Target, the Listeria protein Lmo0513: MNNEQNMNQQIALFYFGYKAFTETADLIIAKHSLKRLHHRILFFTARMPGLTINELLTFLEISKQALHQPLAELKERELLTIEQGRRDKRQRCIFLTSAGKELENELGAAQRKQMSEIFTNSADTDGMHFTEVMEGYAKNRPGAAFIKDFKE

Starting nanobody, numbered sequentially along the chain: QVQLQESGGGLVQAGDSLRLSCAASGRTDSIYSMGWFRQAPGKEREFVAGINLNVDRTHYADFVKGRFTISRDNVKNTVYLQMNSLKPEDTAVYYCAAGQRSFIVLSDGLYDYWGQGTQVTVSS

Backbone model:
């Protein structure tokens, strides 16, 4: 087996696997006239309730300008609330509403089902090897230190 | 620099209540979350309860929901843990922790400041 050829195949699978992974949730959230970034906002807010806008930007690794409209759209649709900090009124803390939690649960359930079926049909039936490999990729991302602290 | 001082621990009987206090002093304007952890002999320190000081939102470990309540004094830098229906399994040293992040963190390694702990002992 040519190691370079094998690694080029793995590089391509990383790309195609990611596209397949996101498509599941993208199709669901498109029914709500929302997009992938809206899902990412819902996801991290559900995992870490009370994130400030700056803390959310740390997880998303996007600019404040890029976050502004998607966040406002989620607030307008009452999928999340933004509360001004009482201790520091410059801080805005983000929480999902009941409707936001329901939508995030629907999106997450579909992704977890897809992942479970793929793991079950592979030698990595519980996904432990997947976790180890992905931790290797993620270890230096700003939000990765908090993965073990996710709520729910 | 922030200093945390716990108080209110003691020896009680099963079914009793205790109220722990944690007073923060120093540069407390940089603290946006506080929480309680506990460590029983021979066990790892574990999360009990946390509060987001900006919006007074709380999170509880599954084992203490319904029995414990975290709260804070609106005008002081003090948080409380009201512990009701205490069990012998609740016997531990209880630590106050504080963080510079608003979201509540379950991992003790991600809190910036710690108290020295207060012993709670629940006899059967």
């Amino acid at each position: 087996m040519n190691n370079e050829q094998n690694m080029n195949q793995q590089i391509a699978l990383f790309y195609f696997g990611y596209k397949a992974f996101t498509e599941t949730a993208d199709l669901i959230i498109a029914k709500h006239s929302l997009k992938r970034l809206h899902h990412r906002i819902l996801f991290f807010t559900a995992r870490m309730p009370g994130l400030t806008i700056n803390e959310l930007l740390t997880f998303l690794e996007i600019s404040k300008q890029a976050l502004h409209q998607p966040l406002a759209e989620l607030k307008e649709r009452e999928l999340l609330t933004i509360e001004q900090g009482r201790r520091d009124k410059r801080q805005r803390c983000i929480f999902l509403t009941s409707a936001g939690k329901e939508l995030e649960n629907e999106l997450g359930a579909a992704q977890r089902k897809q992942m479970s079926e793929i793991f079950t049909n592979s030698a990595d039936t519980d996904g432990m090897h997947f976790t180890e490999v992905m931790e290797g990729y993620a270890k230096n991302r700003p939000g990765a230190a908090f993965i073990k602290d996710f709520k729910e | 620099q922030v200093q945390l001082q716990e108080s209110g621990g003691g020896l009680v009987q099963a079914g009793d209540s205790l109220r722990l206090s944690c007073a923060a002093s120093g540069r407390t304007d940089s603290i946006y979350s506080m929480g309680w952890f506990r460590q029983a002999p021979g066990k790892e320190r574990e999360f009990v309860a946390g509060i987001n000081l900006n919006v007074d939102r709380t999170h509880y470990a599954d084992f203490v929901k319904g029995r414990f309540t975290i709260s804070r004094d609106n005008v002081k830098n003090t948080v409380y843990l009201q512990m009701n229906s205490l069990k012998p399994e609740d016997t531990a040293v209880y630590y106050c922790a504080a963080g510079q992040r608003s979201f509540i963190v379950l991992s003790d390694g991600l809190y910036d400041y710690w108290g020295q702990g207060t012993q709670v002992t629940v006899s059967s």

All structures here, and all verdicts on whether binding rises, falls or holds steady, are computed rather than measured.

## Variant 1: S107N

Is S107N, in the binder's CDR3 loop, predicted to be a downgrade from the starting design?

Result: Yes, a downgrade. S107 hydrogen-bonds to target D149 through both its backbone and its hydroxyl. The variant has no reliable modelled pose, so we can only infer that asparagine fits this spot less well.

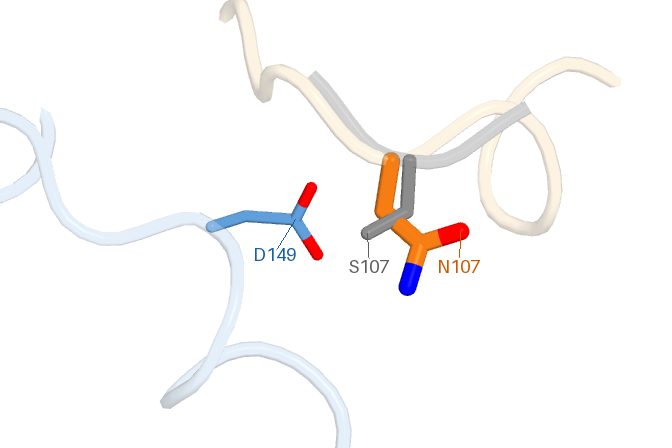
S107N beside target D149, overlaid on the earlier pose, with the old side chain gray, the new one orange and target residues blue. Here and below, any dashes link polar atoms that lie close in one sampled model; some don't hold up in repeat predictions, and the text doesn't count them.

## Variant 2: L53W and S107K

Is the version with L53W in CDR2 and S107K expected to be a better binder than the starting design?

Result: No, a poorer one. L53 rests against target R87, and lysine might seem a natural partner for target D149. Both replacements are larger, but without a dependable pose, neither can be singled out.

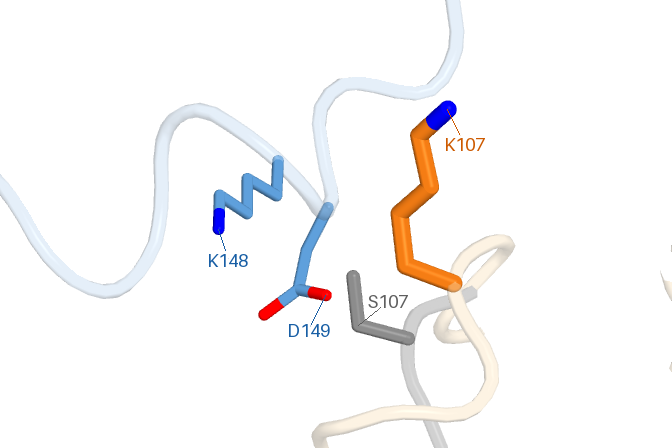
S107K with target K148 and D149.

## Variant 3: R57Y

Is predicted binding worse or better with R57Y in CDR2?

Result: Far better, making this the current lead. Arginine forms a salt bridge with target E83 and lies against F95. Tyrosine gives up the bridge but packs on both P49 and F95, while binder N52 gains a hydrogen bond to the target's G50 backbone. This nonpolar patch seems to suit an aromatic ring.

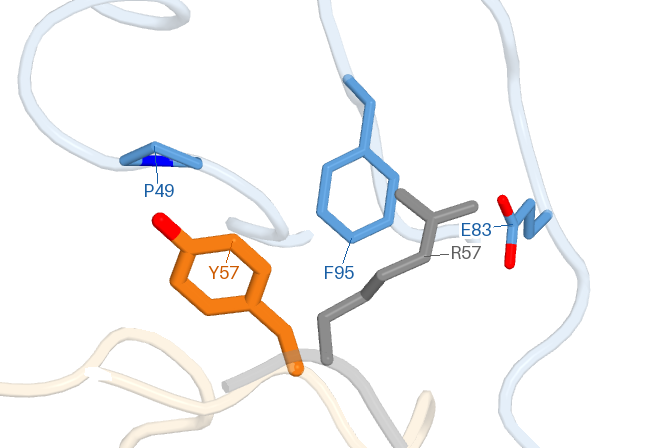
R57Y with target P49, E83 and F95.

## Variant 4: T28S

Does T28S in CDR1 give the target a stronger predicted partner than the current lead?

Result: No, an equivalent one, and the lead keeps T28. Both residues hydrogen-bond to target R87 through their backbone, which probably makes threonine's methyl group dispensable.

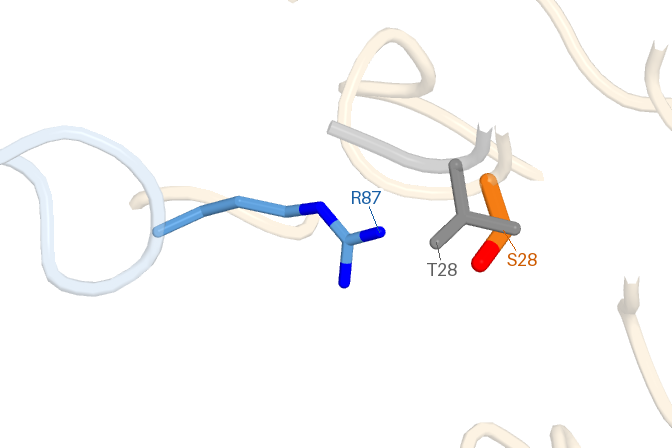
T28S with target R87.

## Variant 5: Q100K and L110N

Should Q100K with L110N, both in CDR3, count as a predicted downgrade from the current lead?

Result: No, an upgrade, and both mutations carry forward. Binder position 100 has no lasting target contact either way. N110 keeps leucine's packing on target F146 and adds hydrogen bonds to D149 and the A145 backbone. Those bonds are a plausible explanation, though the two mutations are not separated.

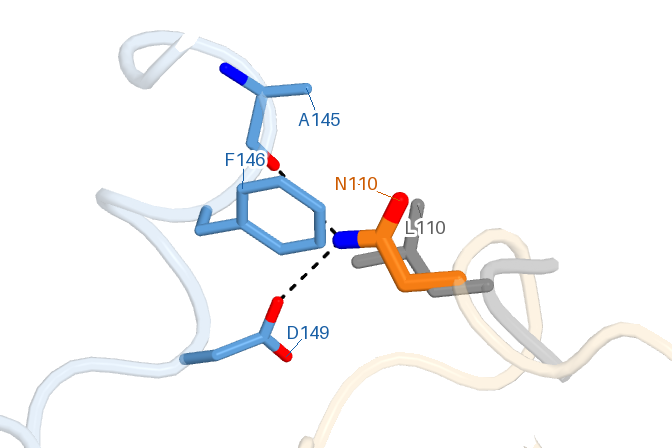
L110N with target A145, F146 and D149.

## Variant 6: N110Q

Does N110Q make a better binder than the current lead in the model?

Result: No, a poorer one. Glutamine still touches target F146 but loses the hydrogen bonds to A145 and D149. Its extra methylene apparently carries the amide out of position.

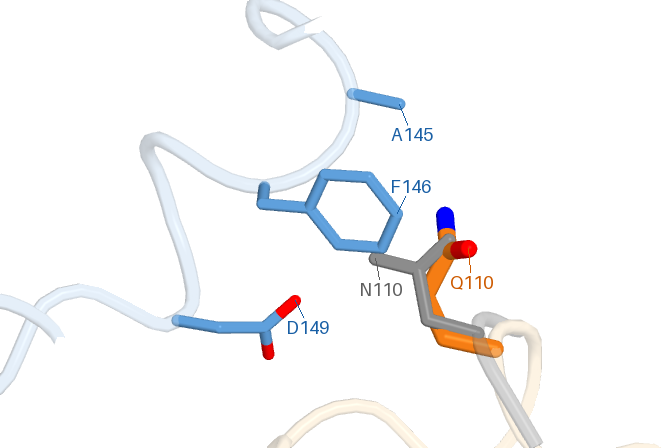
N110Q with target A145, F146 and D149.

## Variant 7: N54Y

Is computed binding worse or better with N54Y in CDR2?

Result: Far worse. N54 hydrogen-bonds to target Q91 and the backbones of R86, R87 and D88. Tyrosine retains only the backbone-to-backbone bond with R86, and binder Y32 loses its packing on target R87, D88 and Q91. New contacts, including the ring's with target T52, do not appear to make up for that polar network.

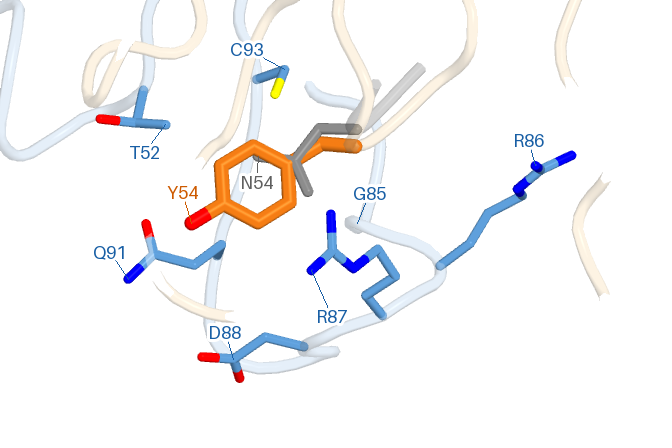
N54Y with target T52, G85, R86, R87, D88, Q91 and C93.

## Variant 8: N52Y, V105S and L106E

Are N52Y in CDR2 and V105S and L106E in CDR3 expected to give the target a stronger partner?

Result: No, a far weaker one, with no trustworthy pose. In the lead, N52 bonds to the target's G50 backbone, V105 packs on F146 and D149, and L106 on D149 and K151. Added bulk, lost nonpolar surface or an acid near D149 could each contribute.

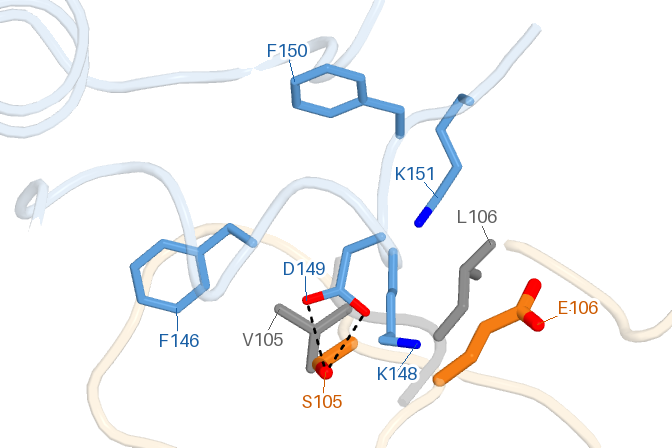
L106E and V105S with target F146 and K148 through K151.

## Variant 9: Y32V, N54R and S102T

Do Y32V in CDR1, N54R in CDR2 and S102T in CDR3 amount to a predicted downgrade?

Result: Yes, a large one. In the lead, Y32 and N54 both engage target R87, D88 and Q91, while S102's backbone bonds to E55. Changing both loop contacts may undo that grip, but the model cannot place this variant reliably, so the cause stays open.

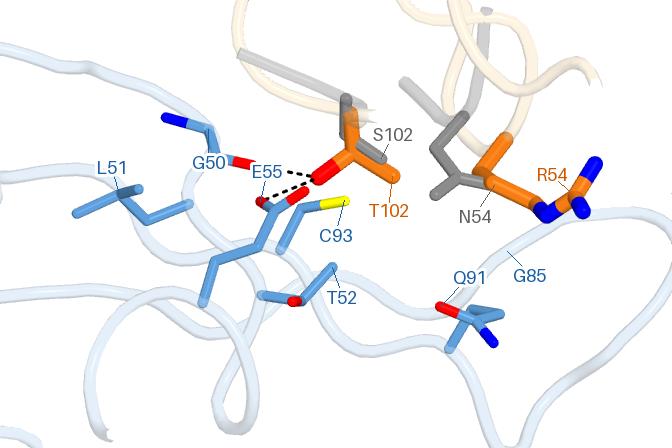
N54R and S102T with target G50, L51, T52, E55, G85, Q91 and C93.

## Variant 10: S102A

Is the S102A version a better binder than the current lead, as modelled?

Result: No, they are on par, and S102 stays. Alanine preserves the backbone hydrogen bond to target E55, and binder S107 picks up contact with target K148. The hydroxyl seems to add little in this design.

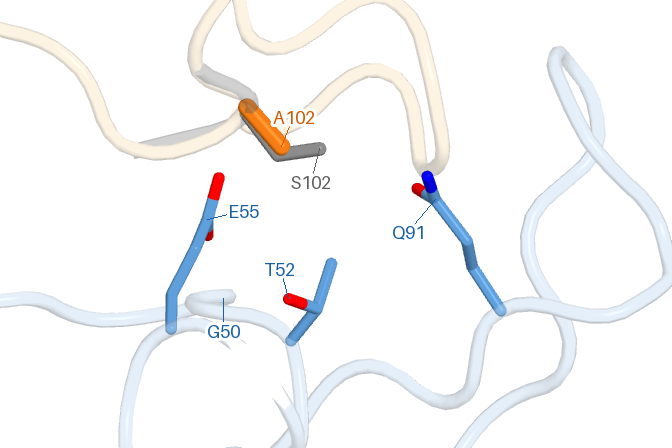
S102A with target G50, T52, E55 and Q91.

## Variant 11: N54F

Is binding predicted to be worse or better with N54F?

Result: Worse. Phenylalanine lies against target T52, Q91 and C93 and keeps the R86 backbone bond, but forfeits the bonds to R87, D88 and Q91. Binder Y32 again loses its packing, despite new hydrogen bonds from binder S102. Both rings tried here suggest that the site prefers a compact amide.

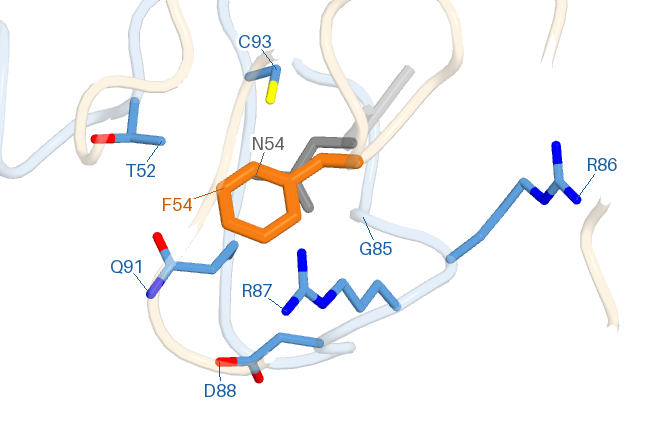
N54F with target T52, G85, R86, R87, D88, Q91 and C93.

## Variant 12: Y32D, S102P and V105I

Would Y32D, S102P and V105I together give the target a stronger predicted partner?

Result: No, a far weaker one. D32 hydrogen-bonds to target Q91 but lacks tyrosine's packing and its bond to D88. P102 touches target T52, E55 and Q91, yet proline has no backbone NH, and the E55 bond disappears. I105 keeps contact with target D149 but not F146. Any of these losses could matter.

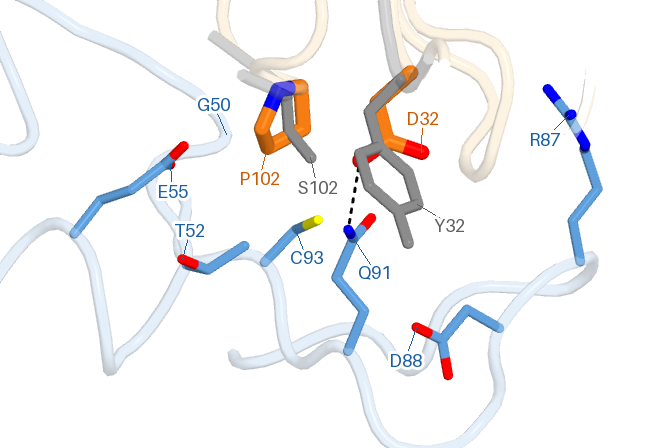
S102P and Y32D with target G50, T52, E55, R87, D88, Q91 and C93.

## Variant 13: I104D

Is I104D in CDR3 a downgrade from the current lead in the predictions?

Result: Yes, a large one. I104 packs on target K151 and hydrogen-bonds to it through the backbone. An acid beside lysine sounds attractive, yet no convincing pose emerges. The position may need nonpolar packing more than an opposite charge.

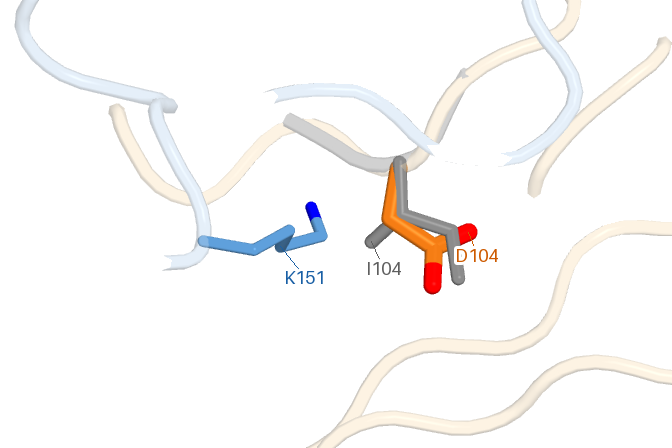
I104D with target K151.

## Variant 14: D29S, D56E and I104V

Is the version with D29S in CDR1, D56E in CDR2 and I104V expected to be a better binder?

Result: Yes, and all three join the lead. S29 drops a faint contact with target R87, E56 trades the R86 salt bridge for a brush with F95, and V104 preserves both interactions with K151. Binder N54 gains a bond to the target's R86 backbone, while binder N52 loses its bond to G50. These contacts do not clearly explain the gain.

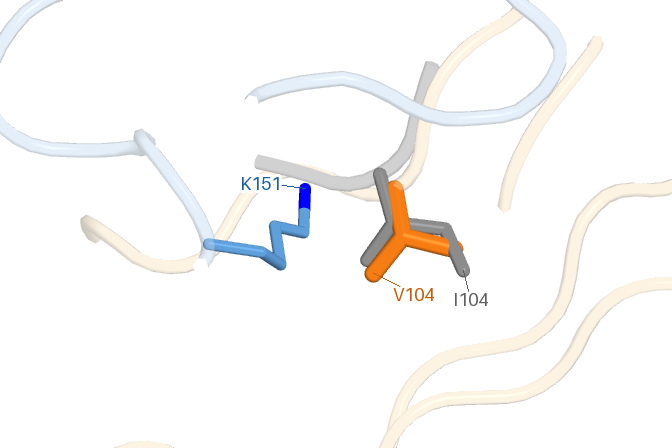
I104V with target K151.

## Variant 15: V55G, L106Q and N110Y

Is modelled binding worse or better with V55G in CDR2 plus L106Q and N110Y?

Result: Far worse, with no settled pose. Glycine removes the side chain that packs on target C93 and F95, glutamine replaces a nonpolar contact with D149 and K151, and tyrosine replaces the amide that bonds to A145 and D149. Their individual effects cannot be separated.

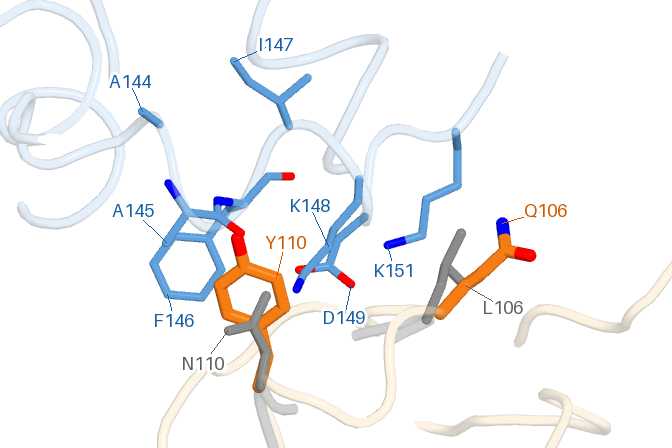
L106Q and N110Y, overlaid on the earlier pose, with target A144 through D149 and K151.

## Variant 16: N52S

Does N52S give the target a stronger computed partner than the current lead?

Result: Yes, a stronger one, and it is kept. N52 only grazes target G50, and serine makes no steady contact. Binder V55 now packs on target G50 and binder N54 on R87, although Y32 and N54 each lose a contact with target D88. The smaller residue may help by letting its neighbors settle.

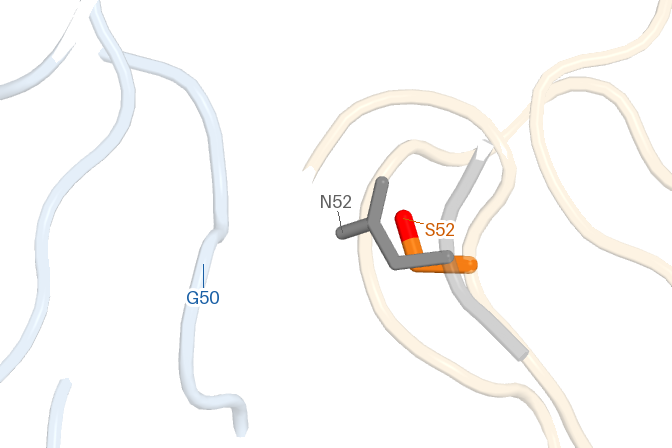
N52S with target G50.

## What the target wants

The best design overall carries D29S, N52S, D56E, R57Y, Q100K, I104V and L110N, and is predicted to bind far better than the start.

Final sequence: QVQLQESGGGLVQAGDSLRLSCAASGRTSSIYSMGWFRQAPGKEREFVAGISLNVEYTHYADFVKGRFTISRDNVKNTVYLQMNSLKPEDTAVYYCAAGKRSFVVLSDGNYDYWGQGTQVTVSS

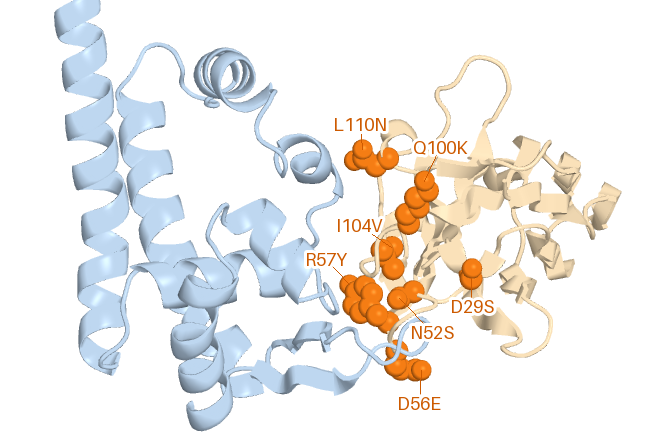
The final complex, with the target pale blue, the binder pale orange and side chains that differ from the start as orange spheres.

Around the target's G85–Q91 stretch, the predictions favor a compact amide at binder position 54, with Y32 packing alongside. Next door, they favor an aromatic ring at 57 against target P49 and F95, and a small residue at 52. Binder V55 adds nonpolar packing, and in the final model E56 forms a salt bridge with target R86.

In CDR3, F103 sits among target M48, L51, F59 and F146, though it is never varied. Along the target's F146–K151 stretch, the predictions favor valine or isoleucine at binder position 104, serine at 107 and asparagine at 110, with V105 and L106 supplying packing. Positions 28 and 102 bond through their backbone and tolerate the small swaps T28S and S102A.

The predictions argue against rings at 54, an acid at 104, asparagine at 107 and a longer amide at 110. On this target, they tend to favor snug packing and well-placed hydrogen bonds over simply matching charges.